# Substitutions in an antibody Fv against a molybdopterin synthase subunit

The target was the molybdopterin synthase sulfur carrier subunit from TACK group archaea.

Target sequence: MMKIKVKFFALIRELAGTKEIEIECREGMKISDLLRELTNTLPDKFREYVFEGSEVSKSLIILVNGKGISEMKGLETELKDSDEIALLPPVSGG

Starting Fv (VH and VL, each numbered sequentially): VH: QVQLQQPGAELVKPGASVKLSCKASGYTFTNYRVHWVKQRPGHGLEWIGEISSYNGRANYNEKIQKKATLTADKSSSTAFMQLSSLTSEDSAVYYCARKDLTKNDMVWGAGTTVTVSS VL: DILLTQSPAILSVSPGERVSFSCRASQSIDDWVHWYQQRTNGSPRLLIKYATTRMSGIPSRFSGSGSGTDFTLSINSVESEDIANYYCQQNFEPILTFGSGTKLEIK

Modelled complex:
Amino acid sequence: MMKIKVKFFALIRELAGTKEIEIECREGMKISDLLRELTNTLPDKFREYVFEGSEVSKSLIILVNGKGISEMKGLETELKDSDEIALLPPVSGG
Amino acid sequence: QVQLQQPGAELVKPGASVKLSCKASGYTFTNYRVHWVKQRPGHGLEWIGEISSYNGRANYNEKIQKKATLTADKSSSTAFMQLSSLTSEDSAVYYCARKDLTKNDMVWGAGTTVTVSS
Amino acid sequence: DILLTQSPAILSVSPGERVSFSCRASQSIDDWVHWYQQRTNGSPRLLIKYATTRMSGIPSRFSGSGSGTDFTLSINSVESEDIANYYCQQNFEPILTFGSGTKLEIK
Repeated sequence: MMKIKVKFFALIRELAGTKEIEIECREGMKISDLLRELTNTLPDKFREYVFEGSEVSKSLIILVNGKGISEMKGLETELKDSDEIALLPPVSGG
Repeated sequence: QVQLQQPGAELVKPGASVKLSCKASGYTFTNYRVHWVKQRPGHGLEWIGEISSYNGRANYNEKIQKKATLTADKSSSTAFMQLSSLTSEDSAVYYCARKDLTKNDMVWGAGTTVTVSS
Repeated sequence: DILLTQSPAILSVSPGERVSFSCRASQSIDDWVHWYQQRTNGSPRLLIKYATTRMSGIPSRFSGSGSGTDFTLSINSVESEDIANYYCQQNFEPILTFGSGTKLEIK
């Protein structure tokens, strides 16, 4: 099992009800899997923000160790032990 | 330590209602949903539904006849399930459960045994 | 909706034997299958997550395999404390679906 830290920022912190959580994940888990676990567990308001219908919200910013997943494999980016994942809302006016 | 406390047994008559409690401790109650699962004697586990303790919204298993109404009380950190119009088919153990992401596991209550008997 | 079919309903084996539990999903759910043990009068206990990942504290005699639609839980040397019902469960969709269960008996 891997240990992953997830940090929630700004509005997402309010929706999650905490600033961070540490999660045990299986090796080979992807960002999409992590989001599924979080939205199946955290309050409904968090799920409603992260997903627009059945798809991950395009305005959600996801960083792996400070690097945006768009610079990686997107939602298919694999997690590694001790990764820090940041979930952020878009900047104002963006 | 995350814990869910349930009363052990309820004896009720057909046609009556019962309200089952699930008292949470060891975590921020409003941060996690609570699931409810039914198990009839000699049968498997059946998901009844879940409730968000944050906003009181419940989602129910649409494949089964609705017997349950789920509620949550933030001030007492307690989730409730009311079962109505009880019949012998409702005699079962009812579990509450909550996901523990830190341990990647479910935390289960010990279950409440409901016996519907004339 | 995803249906989980477990077979057989009852497995009866001698101590030390290898046993396998089958779970089949009605559609592909990748590796989002979880296996639970439930002893008589006990709460369900998670053994295996994501088809193959053994939970901390679970004896190494337990293992899981499979992906897509066909999944297997195995005990390579059954012990008397393994007498229980075993359930597969999925949450690939937000509804928690359980299989019908397989009861393990010791001869």

None of these binders was made or assayed; all structures and binding effects are predictions.

1. The first variant combined VH N104S, VL W32L and VL T53V. In CDR-L1, W32 had packed against target D33, R36 and E37; the other two residues only grazed the target. Computed for this combination: weaker binding. No reliable pose emerged. Losing the broad indole ring may have mattered, but the substitutions were not separated.

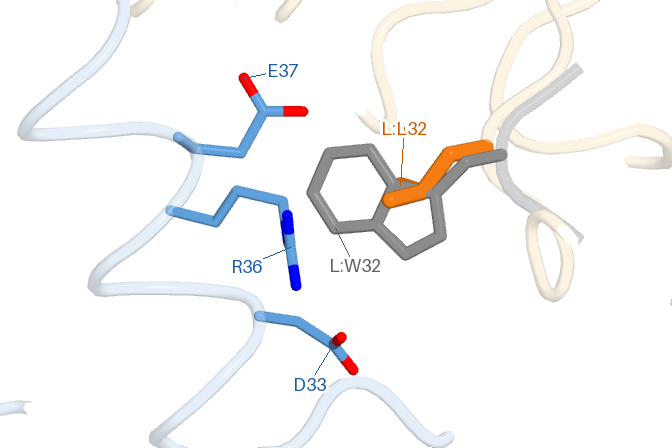
VL W32L overlaid on the parent pose near target D33, R36 and E37, with the old side chain gray, the new one orange and target residues blue. The close-ups each come from a single predicted structure, whose polar contacts are dashed; a bond that most other predictions lack is treated as absent in the text.

2. VH N55Q, VH L101Y and VL T53I came next. In CDR-H3, L101 had rested against target I21, I23, E37 and T41, whereas N55 and T53 made little or no contact. With these substitutions, the binder ended up binding worse in the prediction. Its placement was uncertain. Tyrosine might have crowded the leucine site, although either accompanying change could have contributed.

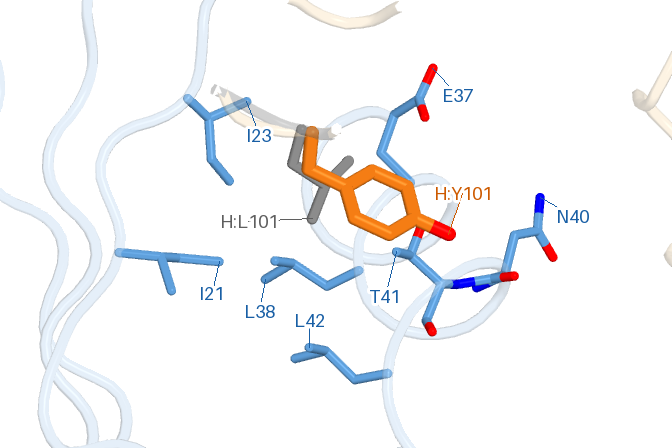
VH L101Y overlaid on the parent pose near target I21, I23, E37 and T41.

3. VH Y54E replaced a CDR-H2 tyrosine that had no lasting target contact. It left the Fv a stronger predicted binder and entered the parent sequence. The glutamate packed against target P43 and K45. Its charge may have suited the nearby lysine, although no salt bridge appeared.

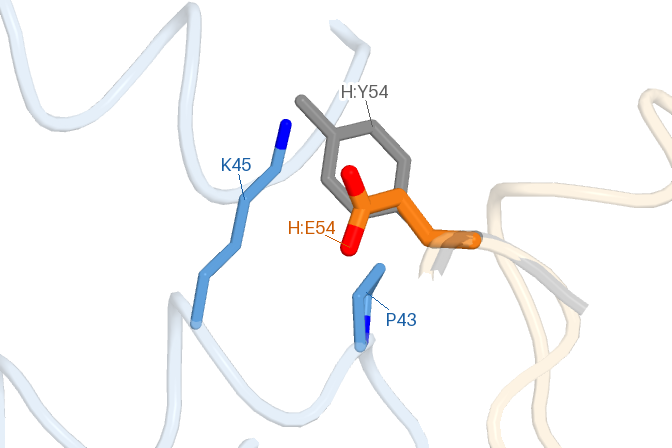
VH Y54E with target P43 and K45.

4. VH N104D altered a CDR-H3 residue that now lay against target M1 and E24. Computed binding was essentially unaltered, and the parent sequence was retained. Aspartate made no persistent contact, and hydrogen bonds from VH R33 and T102 disappeared, suggesting that these interactions added little.

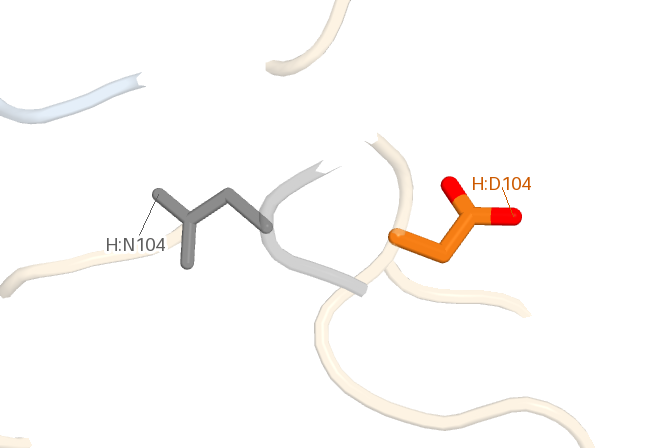
VH N104D, with the parent overlaid on the new pose and no target residue near enough to show.

5. VL W32K exchanged the ring lying across target D33, R36 and E37 for a flexible cation. The binder ended up binding far worse in the model. No dependable pose was found. Despite the neighboring acids, positive charge apparently could not replace broad aromatic packing.

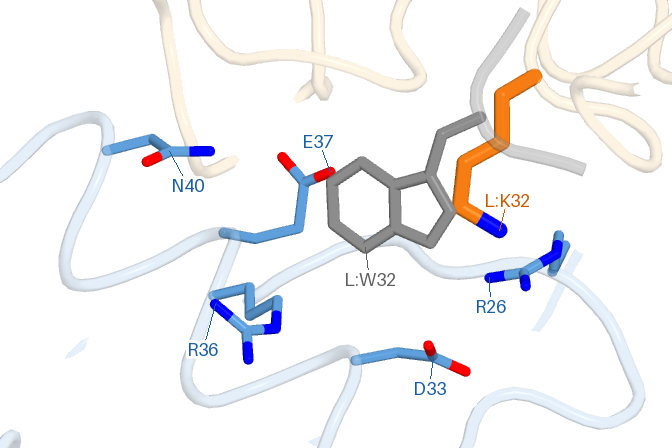
VL W32K with target R26, D33, R36 and E37.

6. VH R33S was combined with VL D31N and Y50D. R33 had hydrogen-bonded to the backbone of target T41 and L42 and formed a salt bridge with D44. D31 had paired with target R26, while Y50 packed on R26, M29 and E37 and hydrogen-bonded to E37. The changes left the Fv a much weaker predicted binder. The pose was unresolved. Removing salt-bridge partners and placing an acid near target E37 were both plausible causes.

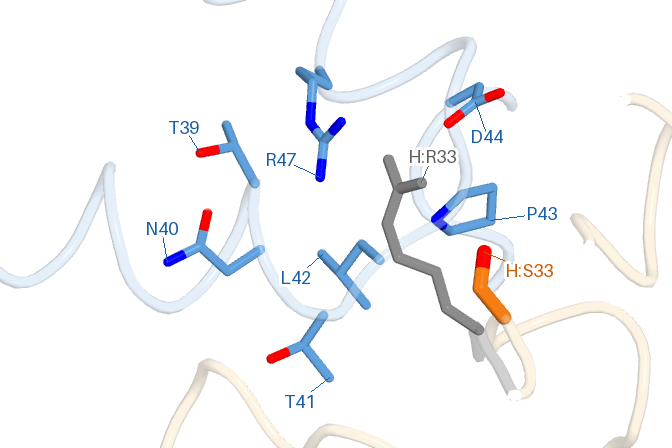
VH R33S overlaid on the parent pose near target T41, L42, D44 and R47.

7. VL F92D changed a CDR-L3 residue whose ring packed on target R36 and whose backbone hydrogen-bonded to it. Computed for F92D: weaker binding. Aspartate held no steady contact, and new contacts elsewhere evidently did not compensate. The arginine seemed better served by a ring to lie against than by an opposite charge.

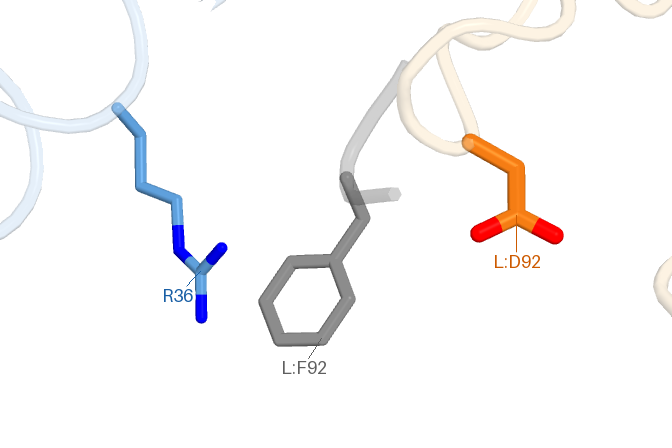
VL F92D with target R36.

8. This variant carried VH Y32P, VL Y50D and VL T53K. Y32 had packed on target T41, Y50 on R26, M29 and E37, and T53 on M1. With all three replaced, modelled binding ended up far worse. No pose could be trusted. Y50D was again a suspect, but proline could also have distorted CDR-H1.

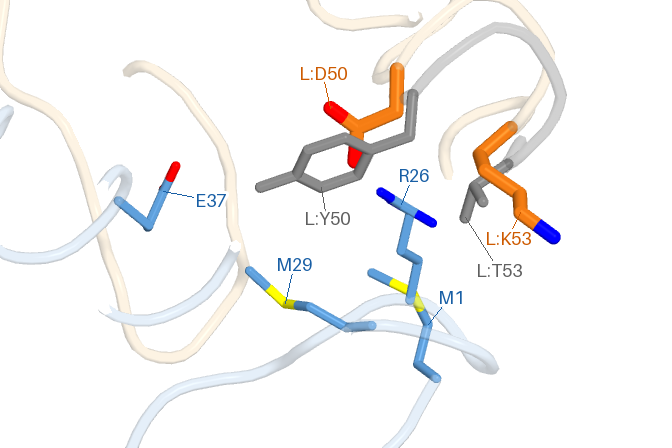
VL Y50D and T53K with target M1, R26, M29 and E37.

9. VH S52D replaced a CDR-H2 serine that touched target D44 and hydrogen-bonded to its backbone. It left the Fv a stronger predicted binder and joined the parent sequence. Aspartate kept the hydrogen bond and added packing on target P43, while VH N55 gained a bond to D44. These gains presumably outweighed repulsion between the neighboring aspartates.

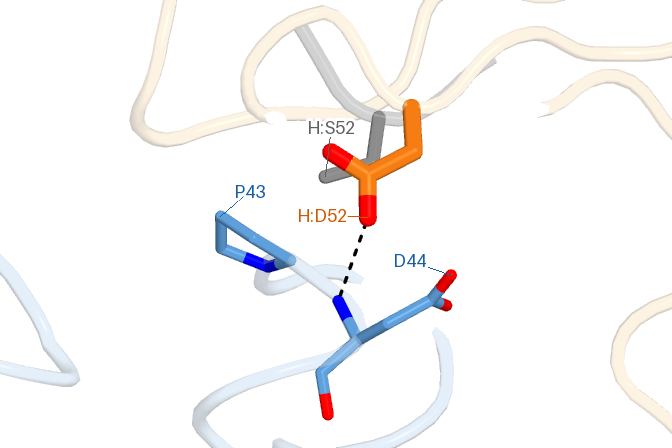
VH S52D with target P43 and D44.

10. VH K99Y removed a CDR-H3 lysine that formed a salt bridge with target E37 and packed on T41. The calculation gave about the same binding, so lysine stayed. Tyrosine hydrogen-bonded to E37 and packed on both residues, apparently a fair exchange for the ion pair.

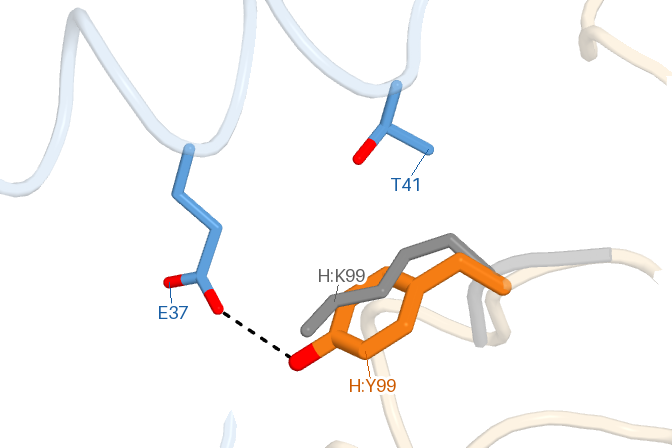
VH K99Y with target E37 and T41.

11. VH R33K, S53P and N55D accompanied VL L96F. R33 had contacted target T41, L42 and D44, and N55 had hydrogen-bonded to D44; S53 and L96 had no stable contacts. The binder ended up binding better in the prediction, and all four entered the parent sequence. K33 preserved the D44 salt bridge and made a backbone hydrogen bond with T41, but D55 brought like charge near D44, and P53 and F96 remained out of contact. The contacts did not explain the gain.

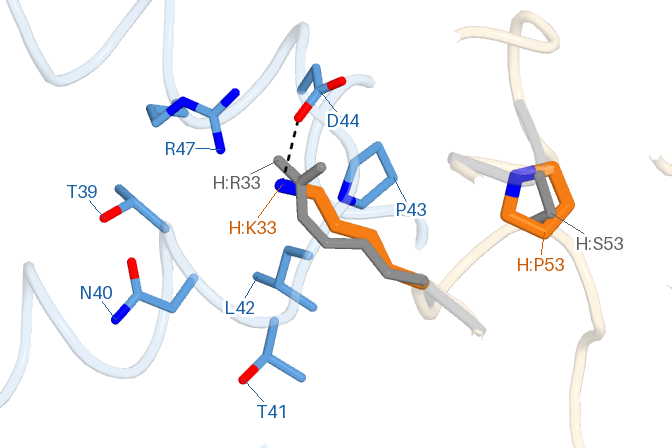
VH R33K and S53P with target T41, L42, D44 and R47.

12. VH Y32R, K33R and N104D were introduced with VL Y50E. Y32 had touched target T41, K33 had engaged T41 and D44, N104 had bonded to the E24 backbone, and Y50 had contacted R26 and E37. The set left the Fv a far weaker predicted binder. Its position on the target was uncertain. Because R33 and D104 had been tolerated earlier, the lost tyrosines were likelier causes.

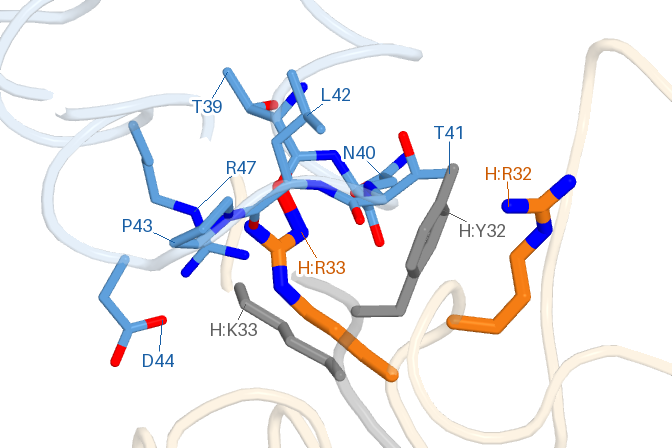
VH K33R and Y32R with target T41, L42, D44 and R47.

13. VH T102N was combined with VL N91S and F92W. T102 had hydrogen-bonded to the backbone of target E22 and E24, N91 to N40 through its own backbone, and F92 had engaged R36. Computed for this variant: tighter binding. It became the parent sequence. N102 kept the E22 bond and added bonds to target K3, S91 only brushed N40, and W92 preserved the R36 contacts. The longer amide or the larger ring may have helped, but neither was tested alone.

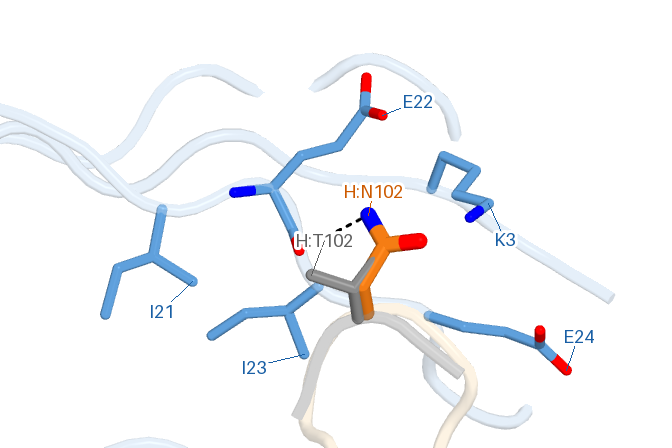
VH T102N with target K3, E22 and E24.

14. VH N31S and K99Y were joined by VL W92Y. N31 had packed on target G17 and bonded to its backbone, K99 had contacted E37 and T41, and W92 had lain against R36. The binder ended up with far worse predicted binding. S31 kept its hydrogen bond but lost its packing, both tyrosines retained the old partners, and VH L101 lost contact with target I23. K99Y alone had been neutral, implicating the other substitutions or their combination, though these modest contact changes hardly explained so large a drop.

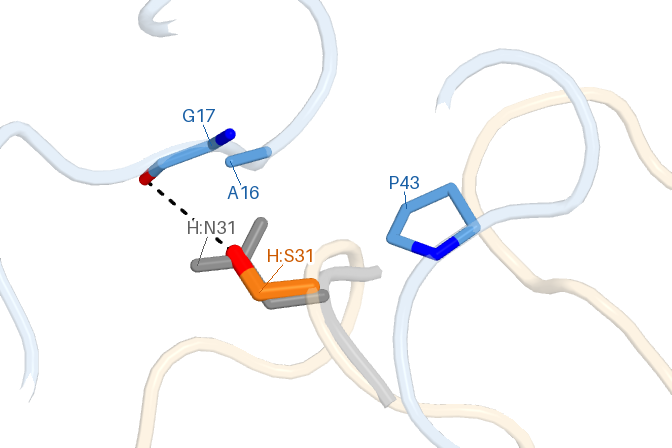
VH N31S with target A16, G17 and P43.

15. VH L101S shortened the side chain packed against target I21, I23, E37 and T41, at a position whose backbone bonded to E24. It left the Fv a much weaker binder in the model. Serine only skimmed target E22, I23 and E24, and several other VH contacts vanished. Leucine probably filled a largely hydrophobic site and thereby steadied the neighboring loops.

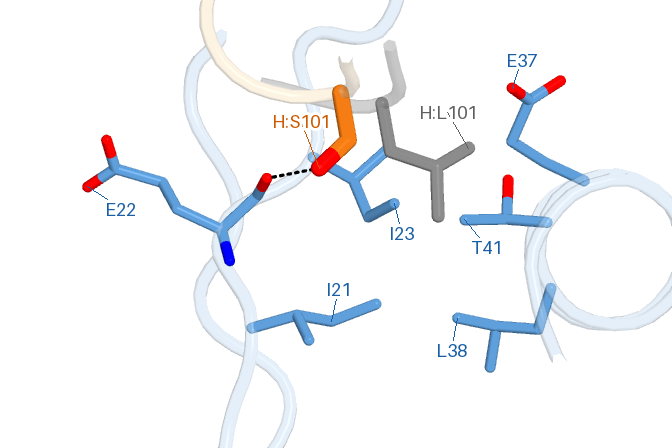
VH L101S with target I21, I23, E37 and T41.

16. VL W32R again replaced the tryptophan covering target D33, R36 and E37. Computed for W32R: much weaker binding. Arginine formed a salt bridge with D33 but approached the like-charged target R26 and lost the packing; VL W92 also lost its packing on R36. As with lysine, charge seemed a poor substitute for the ring.

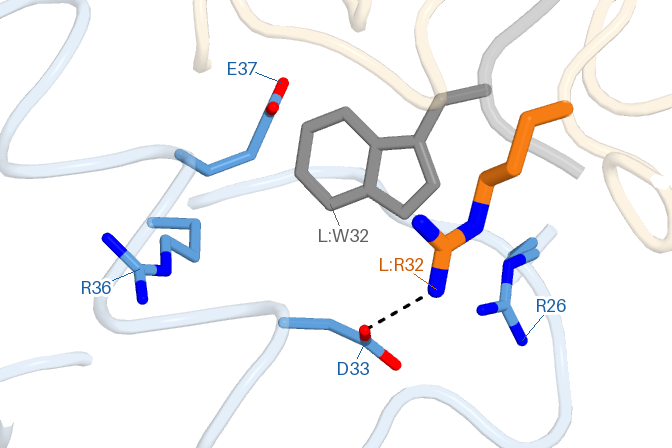
VL W32R with target R26, D33, R36 and E37.

17. VH K33Y and N104Q were combined with VL D31Y and T53R. K33 and D31 had formed salt bridges with target D44 and R26, respectively; N104 had touched E24, and T53 had grazed R26. Predicted binding ended up far worse. The pose shifted, with Y33 bonding to target E48, Q104 to E24 and E37, and R53 to E24, while Y31 packed on R26 and M29. These contacts apparently did not offset the lost salt bridges and the displacement of CDR-H1 from target G17 and T41.

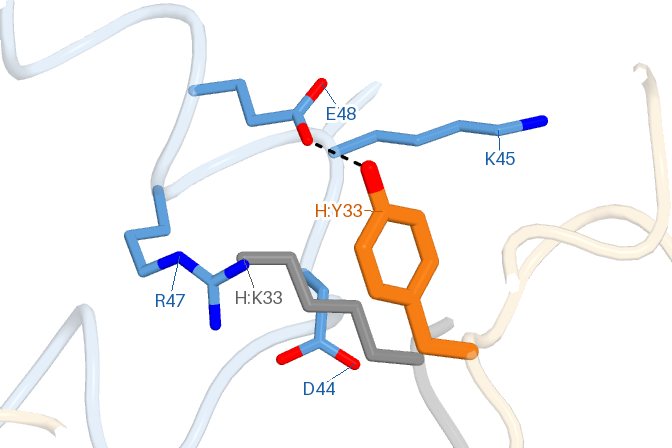
VH K33Y, with the parent overlaid on the new pose, near target D44, K45, R47 and E48.

Variant 13 was the best overall, with a confidently modelled interface and far better predicted binding than the starting Fv. It carried VH R33K, S52D, S53P, Y54E, N55D and T102N, with VL N91S, F92W and L96F.

Final sequence: VH: QVQLQQPGAELVKPGASVKLSCKASGYTFTNYKVHWVKQRPGHGLEWIGEIDPEDGRANYNEKIQKKATLTADKSSSTAFMQLSSLTSEDSAVYYCARKDLNKNDMVWGAGTTVTVSS VL: DILLTQSPAILSVSPGERVSFSCRASQSIDDWVHWYQQRTNGSPRLLIKYATTRMSGIPSRFSGSGSGTDFTLSINSVESEDIANYYCQQSWEPIFTFGSGTKLEIK

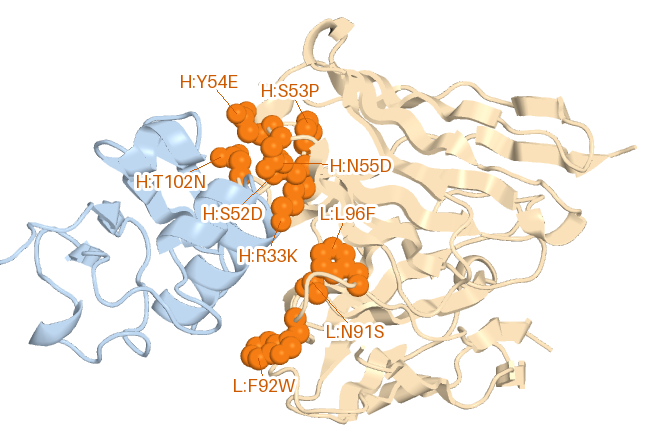
The final complex, with the target pale blue, the binder pale orange and side chains differing from the start as orange spheres.

The predictions favored a core of close packing: leucine at VH 101 against target I21 and I23, tryptophan at VL 32 across target D33, R36 and E37, and phenylalanine or tryptophan at VL 92 against target R36. Acids at VH 52 and 54 suited the target surface from P43 to K45, and either lysine or tyrosine at VH 99 could engage target E37. Evidence from combined substitutions also supported a cation at VH 33 for target D44, aspartate at VL 31 for target R26, asparagine at VH 102 for target K3, and tyrosines at VH 32 and VL 50.

The predictions disfavored serine at VH 101, cations at VL 32, aspartate at VL 92 and, less certainly, acids at VL 50. On this highly charged target, keeping well-packed side chains generally fared better than trading them for complementary charges.